Researcher: The target is a protein phosphatase 2C from Bacillota: MIDTIGMTDIGNGRPSNQDAYLLRQKEKNGKLYLLAVVCDGMGGLKKGEIASHYIVEVLKQWFDETLFDGLETMGIDMIEQNLIDLIRRINQNLLLMSRRMEETKSMGSTLTLLFVEEHEFFVLNVGDSRTYWFDRDRKFVTTDHTLAELELRAGHLTKEQAKKDPRRHILIQCVGVTKDIRIDCYKGRLNPGMEFLLCTDGFYGLLEEEEIYQVEASKEQIKEWVQKCFQKVKRRGELDNLSCVIVKVPNKK

The starting minibinder is: MIDHFDKMTRLMIYLLIQIDKHFKDFDIDDPEQQKEVLKFLKEILKEMKDDGDDDVEEIYDWLFR

Modelled complex:
Amino acid sequence: MIDTIGMTDIGNGRPSNQDAYLLRQKEKNGKLYLLAVVCDGMGGLKKGEIASHYIVEVLKQWFDETLFDGLETMGIDMIEQNLIDLIRRINQNLLLMSRRMEETKSMGSTLTLLFVEEHEFFVLNVGDSRTYWFDRDRKFVTTDHTLAELELRAGHLTKEQAKKDPRRHILIQCVGVTKDIRIDCYKGRLNPGMEFLLCTDGFYGLLEEEEIYQVEASKEQIKEWVQKCFQKVKRRGELDNLSCVIVKVPNKK
Amino acid sequence: MIDHFDKMTRLMIYLLIQIDKHFKDFDIDDPEQQKEVLKFLKEILKEMKDDGDDDVEEIYDWLFR
């Protein structure tokens, strides 16, 4: 139905891969449903692995079991709200465990998520993993939840200053660290030929914006493009884990 | 995917999933609700130890010190 590619790589500088991703799709009653998720886990001594993979596993179970147990008949706005409520429960469960395990270190993760119901989609985002989407000549991207972005929106930095500000690496939102997380939501119509790219900062951080573009090619060529991007950022000194998910909507016909 | 992690990581993910299944709505700042969730986890860990899963002691120490 919809072509999907997911790829993750431990990268050159981490002892483990704390990124996680999920790709699920199913057709029911003539409608296509798709869930794509990328998480960047954070926290020392395995805590990031726990957070990112817990999120993905619960979202997988939600898609496989909860969504199709009647929720799918209630419309995309109710699906979205149900999913937002689940993310808030995930946040509380991680926070509970973090408070018990030690001093001040938390189990946390970013979350960027695409959900599709037939001709509609929404994107949910917490943190500085990103969802890009391309519709004809238009390119969209989620807003990072970082201190530099906060200062930019407050008028304390220009766009040019924010690109270079060291606080661009400091998260102000992630799942599992604070009680009341901010979940950004983006909505739209799913048009033929659209493409979505969900990725962690290890993928996009050492790429220029013009290097992040829609790959109008076969699934195999898109996979090769992703591999080339992974090698490119590694050559440029990227030490973080690398992950991305691509969802390519078929062209008409 | 989970099965390539060490046993501690897998058990932690399992415990988190069990919380999700049995507690749909609680206030993290309410001490009594925290105690209910932690008691639930303690019971799970006891059952696993009684069934011969010696790997649970490290997680028990992490959670209950």
């Amino acid at each position: 139905m919809i072509d999907t590619i997911g790829m993750t790589d431990i990268g050159n500088g981490r002892p483990s891969n704390q990124d996680a991703y999920l790709l699920r799709q199913k057709e029911k009653n003539g409608k296509l449903y798709l869930l794509a998720v990328v998480c960047d886990g954070m926290g020392g001594l395995k805590k990031g692995e726990i957070a990112s993979h817990y999120i993905v596993e619960v979202l997988k179970q939600w898609f496989d079991e909860t969504l199709f147990d009647g929720l799918e008949t209630m419309g995309i706005d109710m699906i979205e709200q149900n999913l937002i409520d689940l993310i808030r429960r995930i946040n509380q469960n991680l926070l509970l465990m973090s408070r018990r395990m030690e001093e001040t270190k938390s189990m946390g993760s970013t979350l960027t998520l695409l959900f599709v119901e037939e001709h509609e989609f929404f994107v949910l985002n917490v943190g500085d993993s990103r969802t890009y989407w391309f519709d004809r000549d238009r390119k969209f991207v989620t807003t990072d939840h970082t201190l530099a972005e906060l200062e930019l929106r407050a008028g304390h930095l220009t766009k040019e200053q924010a690109k270079k500000d060291p606080r661009r690496h400091i998260l102000i939102q992630c799942v599992g660290v604070t009680k009341d997380i901010r979940i950004d939501c983006y909505k739209g119509r799913l048009n033929p030929g659209m493409e979505f790219l969900l990725c962690t900062d290890g993928f996009y951080g050492l790429l220029e914006e013009e290097e992040i573009y829609q790959v109008e090619a076969s699934k195999e060529q898109i996979k090769e493009w992703v591999q080339k991007c992974f090698q490119k950022v590694k050559r440029r000194g990227e030490l973080d884990n690398l992950s991305c998910v691509i969802v390519k909507v078929p062209n008409k016909k | 995917m989970i099965d390539h992690f060490d046993k501690m990581t897998r058990l932690m993910i399992y415990l988190l999933i069990q919380i999700d299944k049995h507690f749909k709505d609680f206030d993290i700042d309410d001490p009594e609700q925290q105690k209910e969730v932690l008691k639930f986890l303690k019971e799970i860990l006891k059952e696993m130890k009684d069934d011969g899963d010696d790997d649970v002691e490290e997680i028990y120490d992490w959670l209950f010190r």

How does it sit?

Modeller: Binder helix 1 lies along target I50, Y54, N93 and M97. The following loop reaches target Q92, R99 and K179, while helices 2 and 3 meet target L96, M97, R100 and M101. All structures and binding outcomes here are computed, not measured. Each mutant is compared with the incumbent, the best design so far.

Researcher: Suppose we introduce T9→R/L38→E. Binder T9 rests on target I50, and L38 on target R100. What happens to binding?

Modeller: Predicted binding stays about level, so the start remains the incumbent. The new side chains form salt bridges with target E49 and R100, but binder I13 and I17 lose some packing, which may cancel any gain.

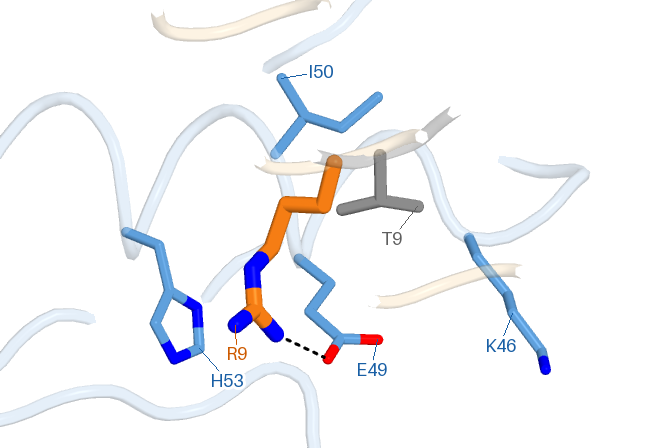
Close-up of T9→R near target E49, I50 and H53, with the old side chain gray, the new one orange and target residues blue. Dashes in these pictures mark polar contacts in a single prediction; the text follows the consensus of the predictions, so the two can differ.

Researcher: Does T9→Y/L16→S/K24→V improve affinity? Besides T9, this replaces L16, nestled against target Y54, N93, L94 and M97, and loop residue K24, which grazes target R89.

Modeller: No, predicted affinity is far poorer, with no reliable placement of the binder. Serine probably leaves that largely hydrophobic patch unfilled, though the other changes may contribute.

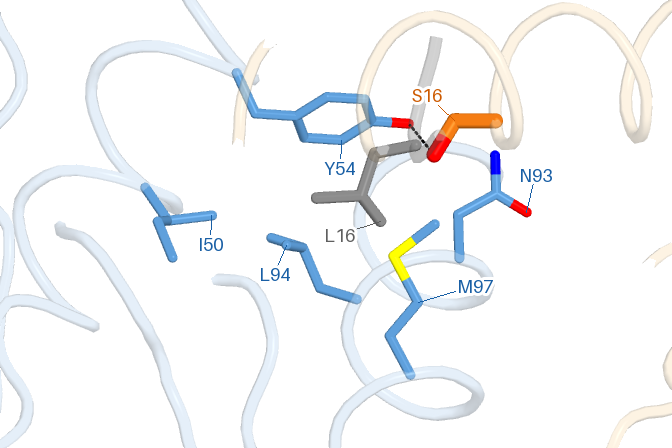
Close-up of L16→S with target Y54, N93, L94 and M97.

Researcher: Any penalty from L15→Y/I28→W? L15 brushes target M97. I28 lies against target L95, L96, R99 and K179, its backbone hydrogen-bonded to Q92.

Modeller: Yes, a large predicted penalty, and no dependable docking. Either ring could be too bulky for its space.

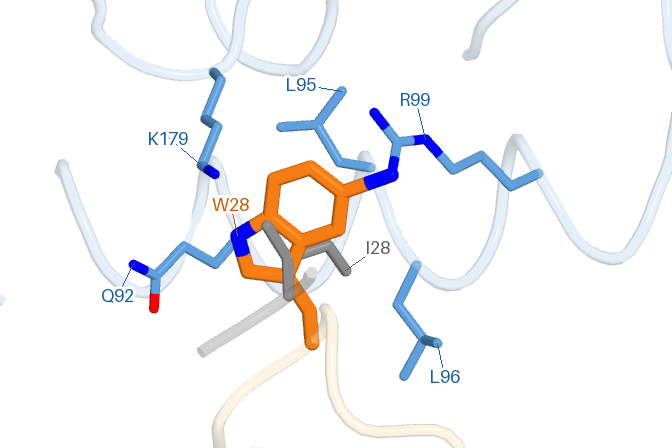
Close-up of I28→W with target L95, L96, R99 and K179.

Researcher: What happens with L16→Q/I17→H/D29→E? Next to L16, I17 touches target Y54 and E57, while loop residue D29 pairs with target R99 and K179.

Modeller: Predicted binding falls steeply, and the arrangement becomes uncertain. Making helix 1's hydrophobic face polar is a plausible cause, though nothing is isolated.

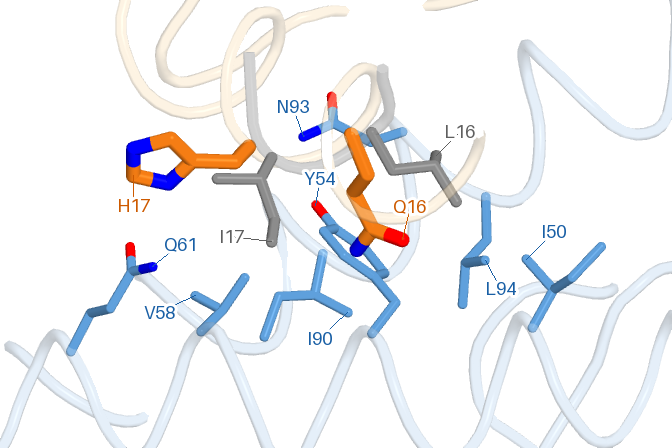
Close-up of L16→Q/I17→H, laid onto the earlier design's pose, with target I50, Y54 and L94.

Researcher: Does I19→Y/F26→W give better affinity? I19 meets target N93. F26 covers target L96 and makes a backbone hydrogen bond to Q92.

Modeller: No, much poorer predicted affinity, without a trustworthy complex. The larger side chains may crowd this target helix.

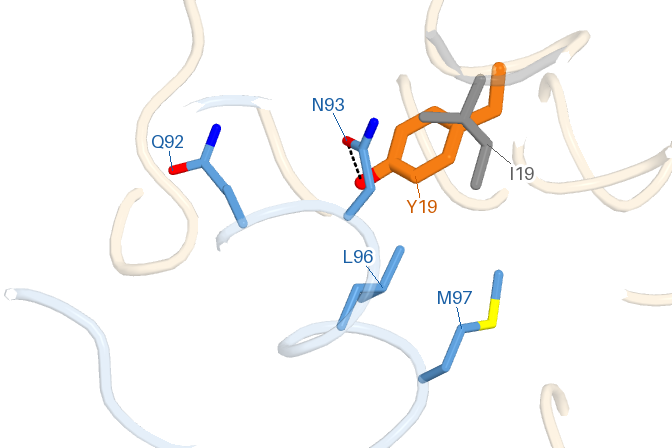
Close-up of I19→Y with target Q92, N93, L96 and M97.

Researcher: Any penalty from I19→L/V37→D/L41→N? Besides I19, this alters helix 2, where V37 touches target L96 and L41 touches M97.

Modeller: Yes, a heavy one is predicted, and no clear binding mode emerges. Burying polar groups against leucine and methionine seems a likelier cause than the conservative I19→L.

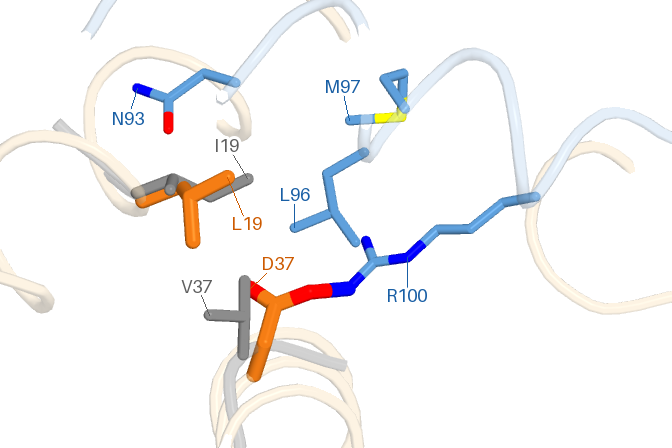
Close-up of I19→L/V37→D with target N93, L96 and M97.

Researcher: Suppose we introduce D6→Y/F26→K. D6 only skims target K46, and F26 sits on target L96. What happens?

Modeller: Predicted binding decreases. Y6 finds no lasting partner. K26 hydrogen-bonds to target N93 but leaves L96 and Q92, and binder D27 loses its bridge to target K179. The phenyl ring probably steadies the loop.

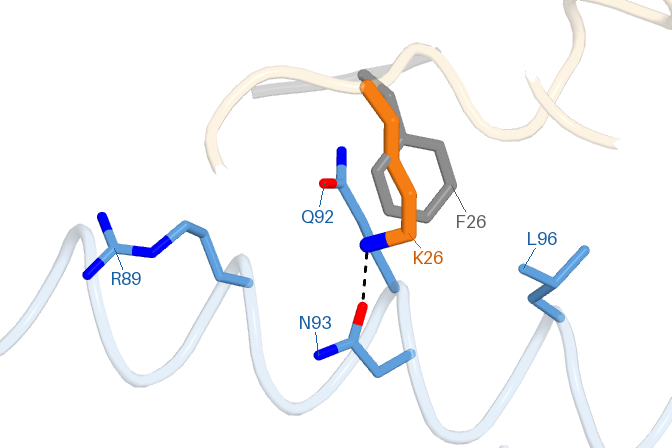
Close-up of F26→K with target Q92, N93 and L96.

Researcher: Does K24→E/L63→E improve affinity? K24 is just within reach of target R89. L63, in helix 3, packs against target M97 and R100, with a backbone hydrogen bond to R100.

Modeller: No, predicted affinity is poorer. E24 gains a backbone hydrogen bond to target R89, but E63 loses steady contact. Losing leucine's packing probably outweighs the gain.

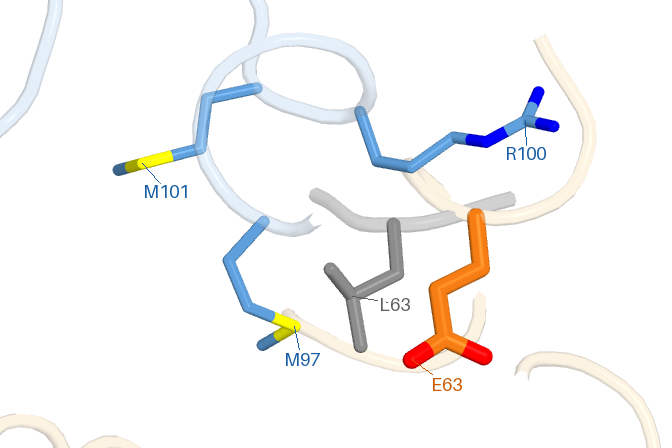
Close-up of L63→E with target M97, R100 and M101.

Researcher: Any penalty from D20→Q/Q34→E? D20, in helix 1, touches target V58, and Q34, in helix 2, touches target L96.

Modeller: None; it's a predicted bonus, and this becomes the incumbent. Q20 keeps V58 and hydrogen-bonds to target Y54 and N93, while E34 makes only glancing contact. Glutamine's longer, neutral side chain plausibly helps, although the changes come together.

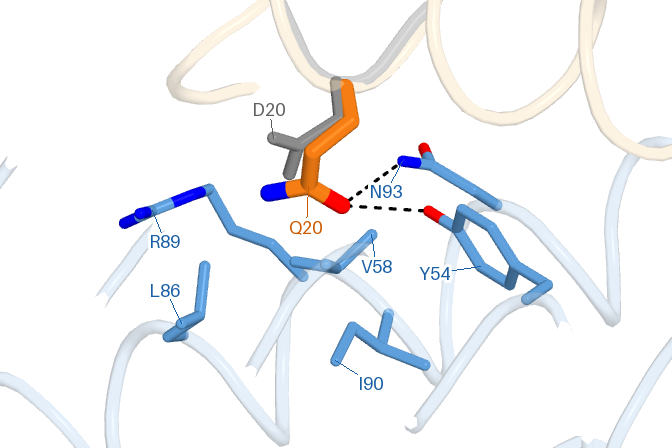
Close-up of D20→Q with target Y54, V58 and N93.

Researcher: What happens with Q20→M/E34→D/L63→D? Q20 holds those hydrogen bonds, E34 grazes target L96 and R100, and L63 rests on target M97 and R100.

Modeller: Predicted binding weakens. M20 packs against target V58, L86, R89 and I90 but cannot keep glutamine's side-chain hydrogen bonds. D34 bridges to target R100, while D63 disengages, as E63 does. The losses at 20 and 63 could both matter.

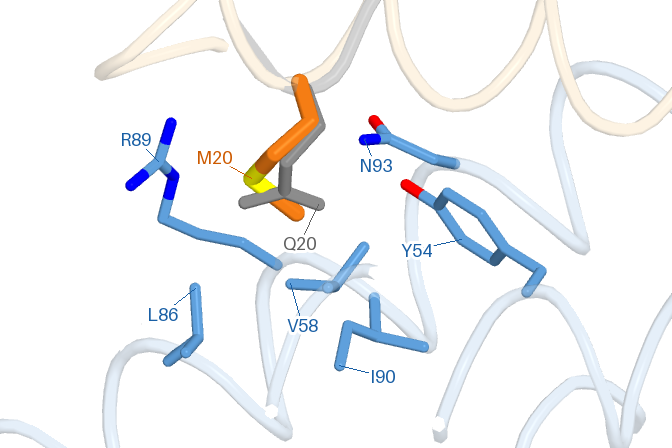
Close-up of Q20→M with target Y54, V58, I90 and N93.

Researcher: Does F5→L/I17→L give better affinity? F5, ahead of helix 1, lies on target E49 and H53, and I17 on target Y54 and E57.

Modeller: Yes, better predicted affinity, making this the incumbent. L5 keeps H53, L17 keeps both partners, and binder T9 picks up target E49. The contacts don't really explain the gain; leucine's greater helix propensity at 17 may contribute.

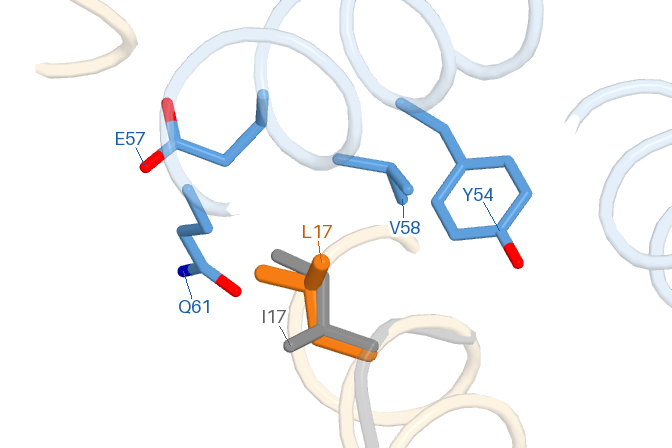
Close-up of I17→L with target Y54 and E57.

Researcher: Any penalty from I28→G/D29→L? I28 spans target Q92, L95, L96, R99 and K179, and D29 pairs with R99 and K179.

Modeller: Yes, a predicted penalty. G28 scarcely reaches Q92, and L29 touches R99 without a charge to pair. Binder D27 also loses K179. The loop probably needs its packing, its acids or both.

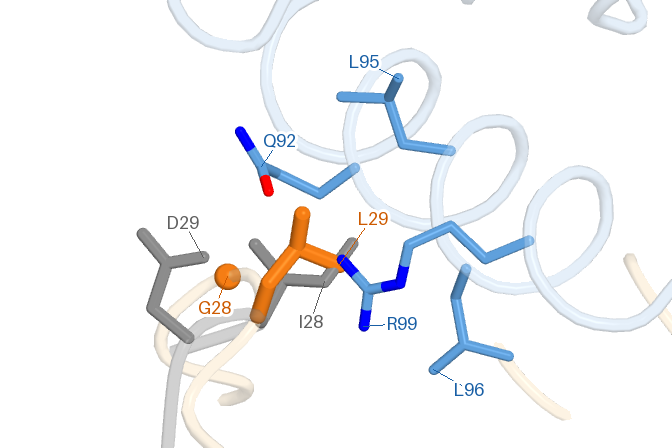
Close-up of I28→G/D29→L, with the old binder laid onto the new pose, near target Q92, L95, L96 and R99.

Researcher: Suppose we introduce L5→D/L17→F/D27→Q. L5 touches target H53, L17 touches Y54 and E57, and D27 forms a salt bridge with K179. What happens?

Modeller: Predicted binding drops sharply. F17 extends to target V58 and Q61, but D5 loses steady contact and Q27 gives up the bridge. Those losses may dominate, or the ring may fit poorly.

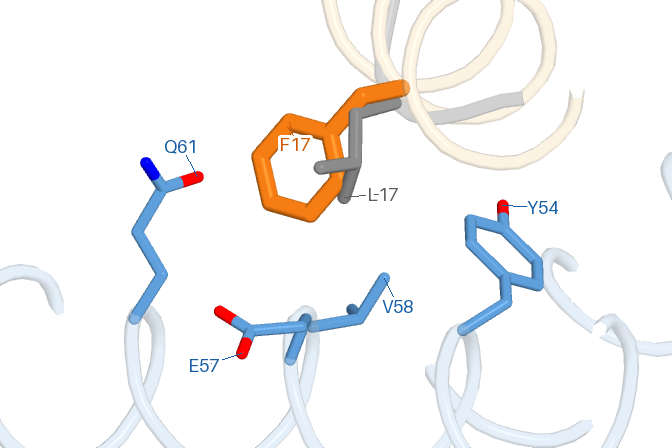
Close-up of L17→F with target Y54, E57, V58 and Q61.

Researcher: Does M1→S/I28→V/W62→E improve affinity? M1 touches target K60, I28 sits between target L95, L96, R99 and K179, and W62, in helix 3, leans on target M101.

Modeller: Yes, predicted affinity improves, and this becomes the incumbent. S1 brushes target E57, and E62 still meets M101. V28 keeps most of the packing and has a backbone hydrogen bond to target Q92, which the previous incumbent lacks. Valine may seat the loop better, but no change can take sole credit.

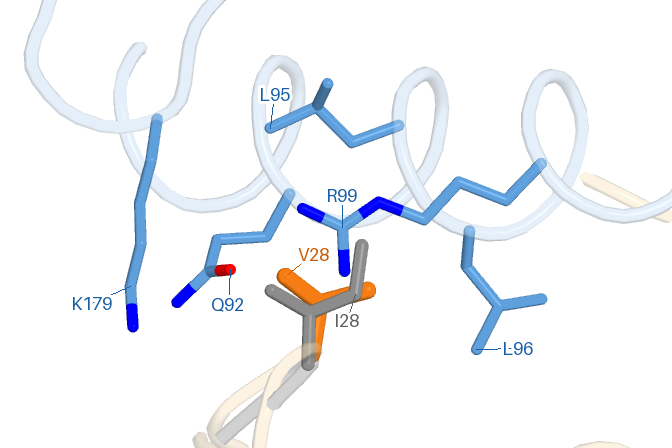
Close-up of I28→V with target Q92, L95, L96 and R99.

Researcher: Any penalty from T9→V/F26→K? T9 now contacts target E49 and I50, and F26 contacts target Q92, N93 and L96.

Modeller: Yes, a penalty is predicted. V9 keeps its partners and adds target K46. K26 again trades the ring's packing for a hydrogen bond to N93, and binder D27 loses K179, suggesting a disturbed loop.

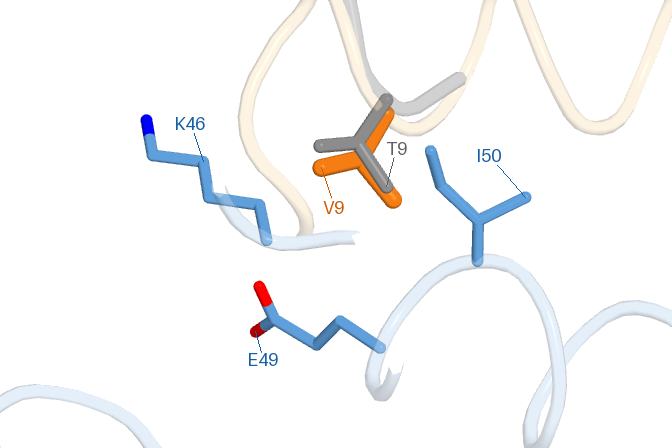
Close-up of T9→V with target K46, E49 and I50.

Researcher: What happens with T9→V/V56→A? T9 lies on target E49 and I50, and V56, in helix 3, has no lasting target contact.

Modeller: Predicted binding stays put, as does the incumbent. V9 again adds target K46, and A56 stays clear. Valine, shaped like threonine, seems tolerated, pointing to F26→K as the previous mutant's liability.

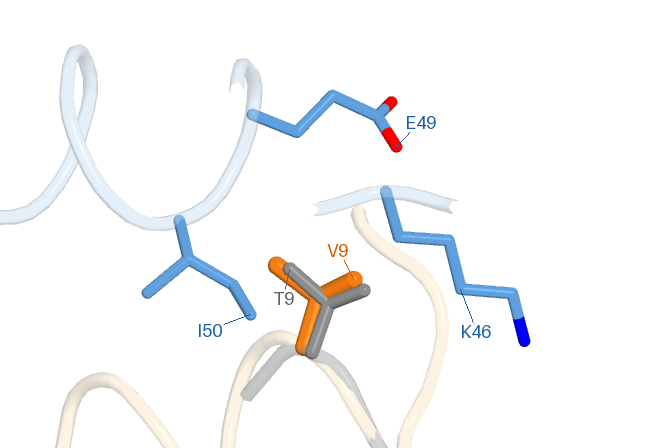
Close-up of T9→V beside target K46, E49 and I50.

Researcher: Does L5→Y/D27→L give better affinity? L5 rests on target H53, and D27 pairs with target K179.

Modeller: No, far poorer predicted affinity. Y5 touches target E49 and hydrogen-bonds to target H53 and the backbone of target N17, but L27 cannot form the salt bridge. Both mutants that replace D27 fare badly, implicating its charge, though both also change position 5.

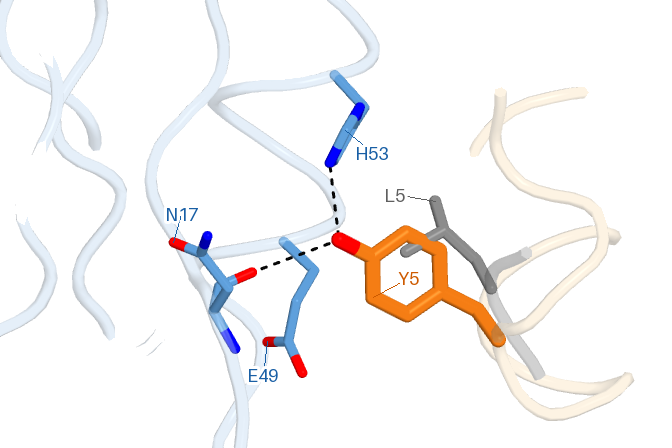
Close-up of L5→Y with target N17, E49 and H53.

Researcher: Which design is best overall?

Modeller: The one carrying M1→S/F5→L/L17's leucine from I17→L, together with D20→Q/I28→V/Q34→E/W62→E. It has a confidently modelled interface and far better predicted binding than the start.

Its sequence is: SIDHLDKMTRLMIYLLLQIQKHFKDFDVDDPEQEKEVLKFLKEILKEMKDDGDDDVEEIYDELFR

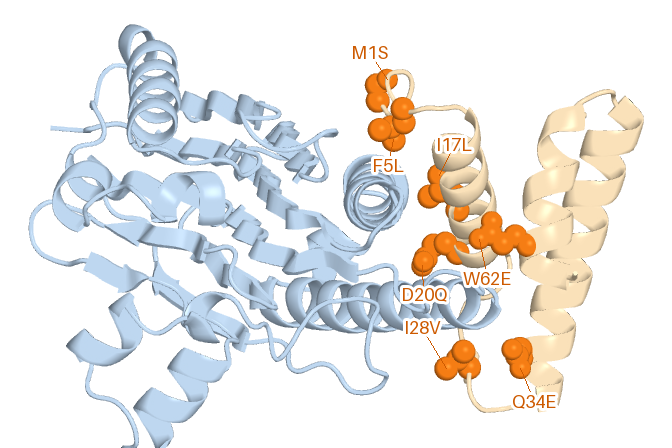
The final complex, with the target pale blue, the binder pale orange and side chains that differ from the start as orange spheres.

Researcher: What does this target want from a binder?

Modeller: The predictions favor a hydrophobic helix face, with binder M12, L16 and L17 covering target I50, Y54, L94 and M97, and a neutral amide at 20 reaching target Y54 and N93. In the loop, they favor phenylalanine at 26 and a compact branched side chain at 28 against target L96, with aspartates at 27 and 29 facing target K179 and R99. Binder V37 and L63 supply hydrophobic contact with target L96 and M97, while position 9 is more forgiving.

Most changes come in groups, so individual effects are inferred. Still, the predictions argue against polar replacements at 16, 37, 41 and 63, bigger rings at 19, 26 and 28, lysine at 26, glycine at 28 and removing the loop's acids. Extra contacts alone are not enough.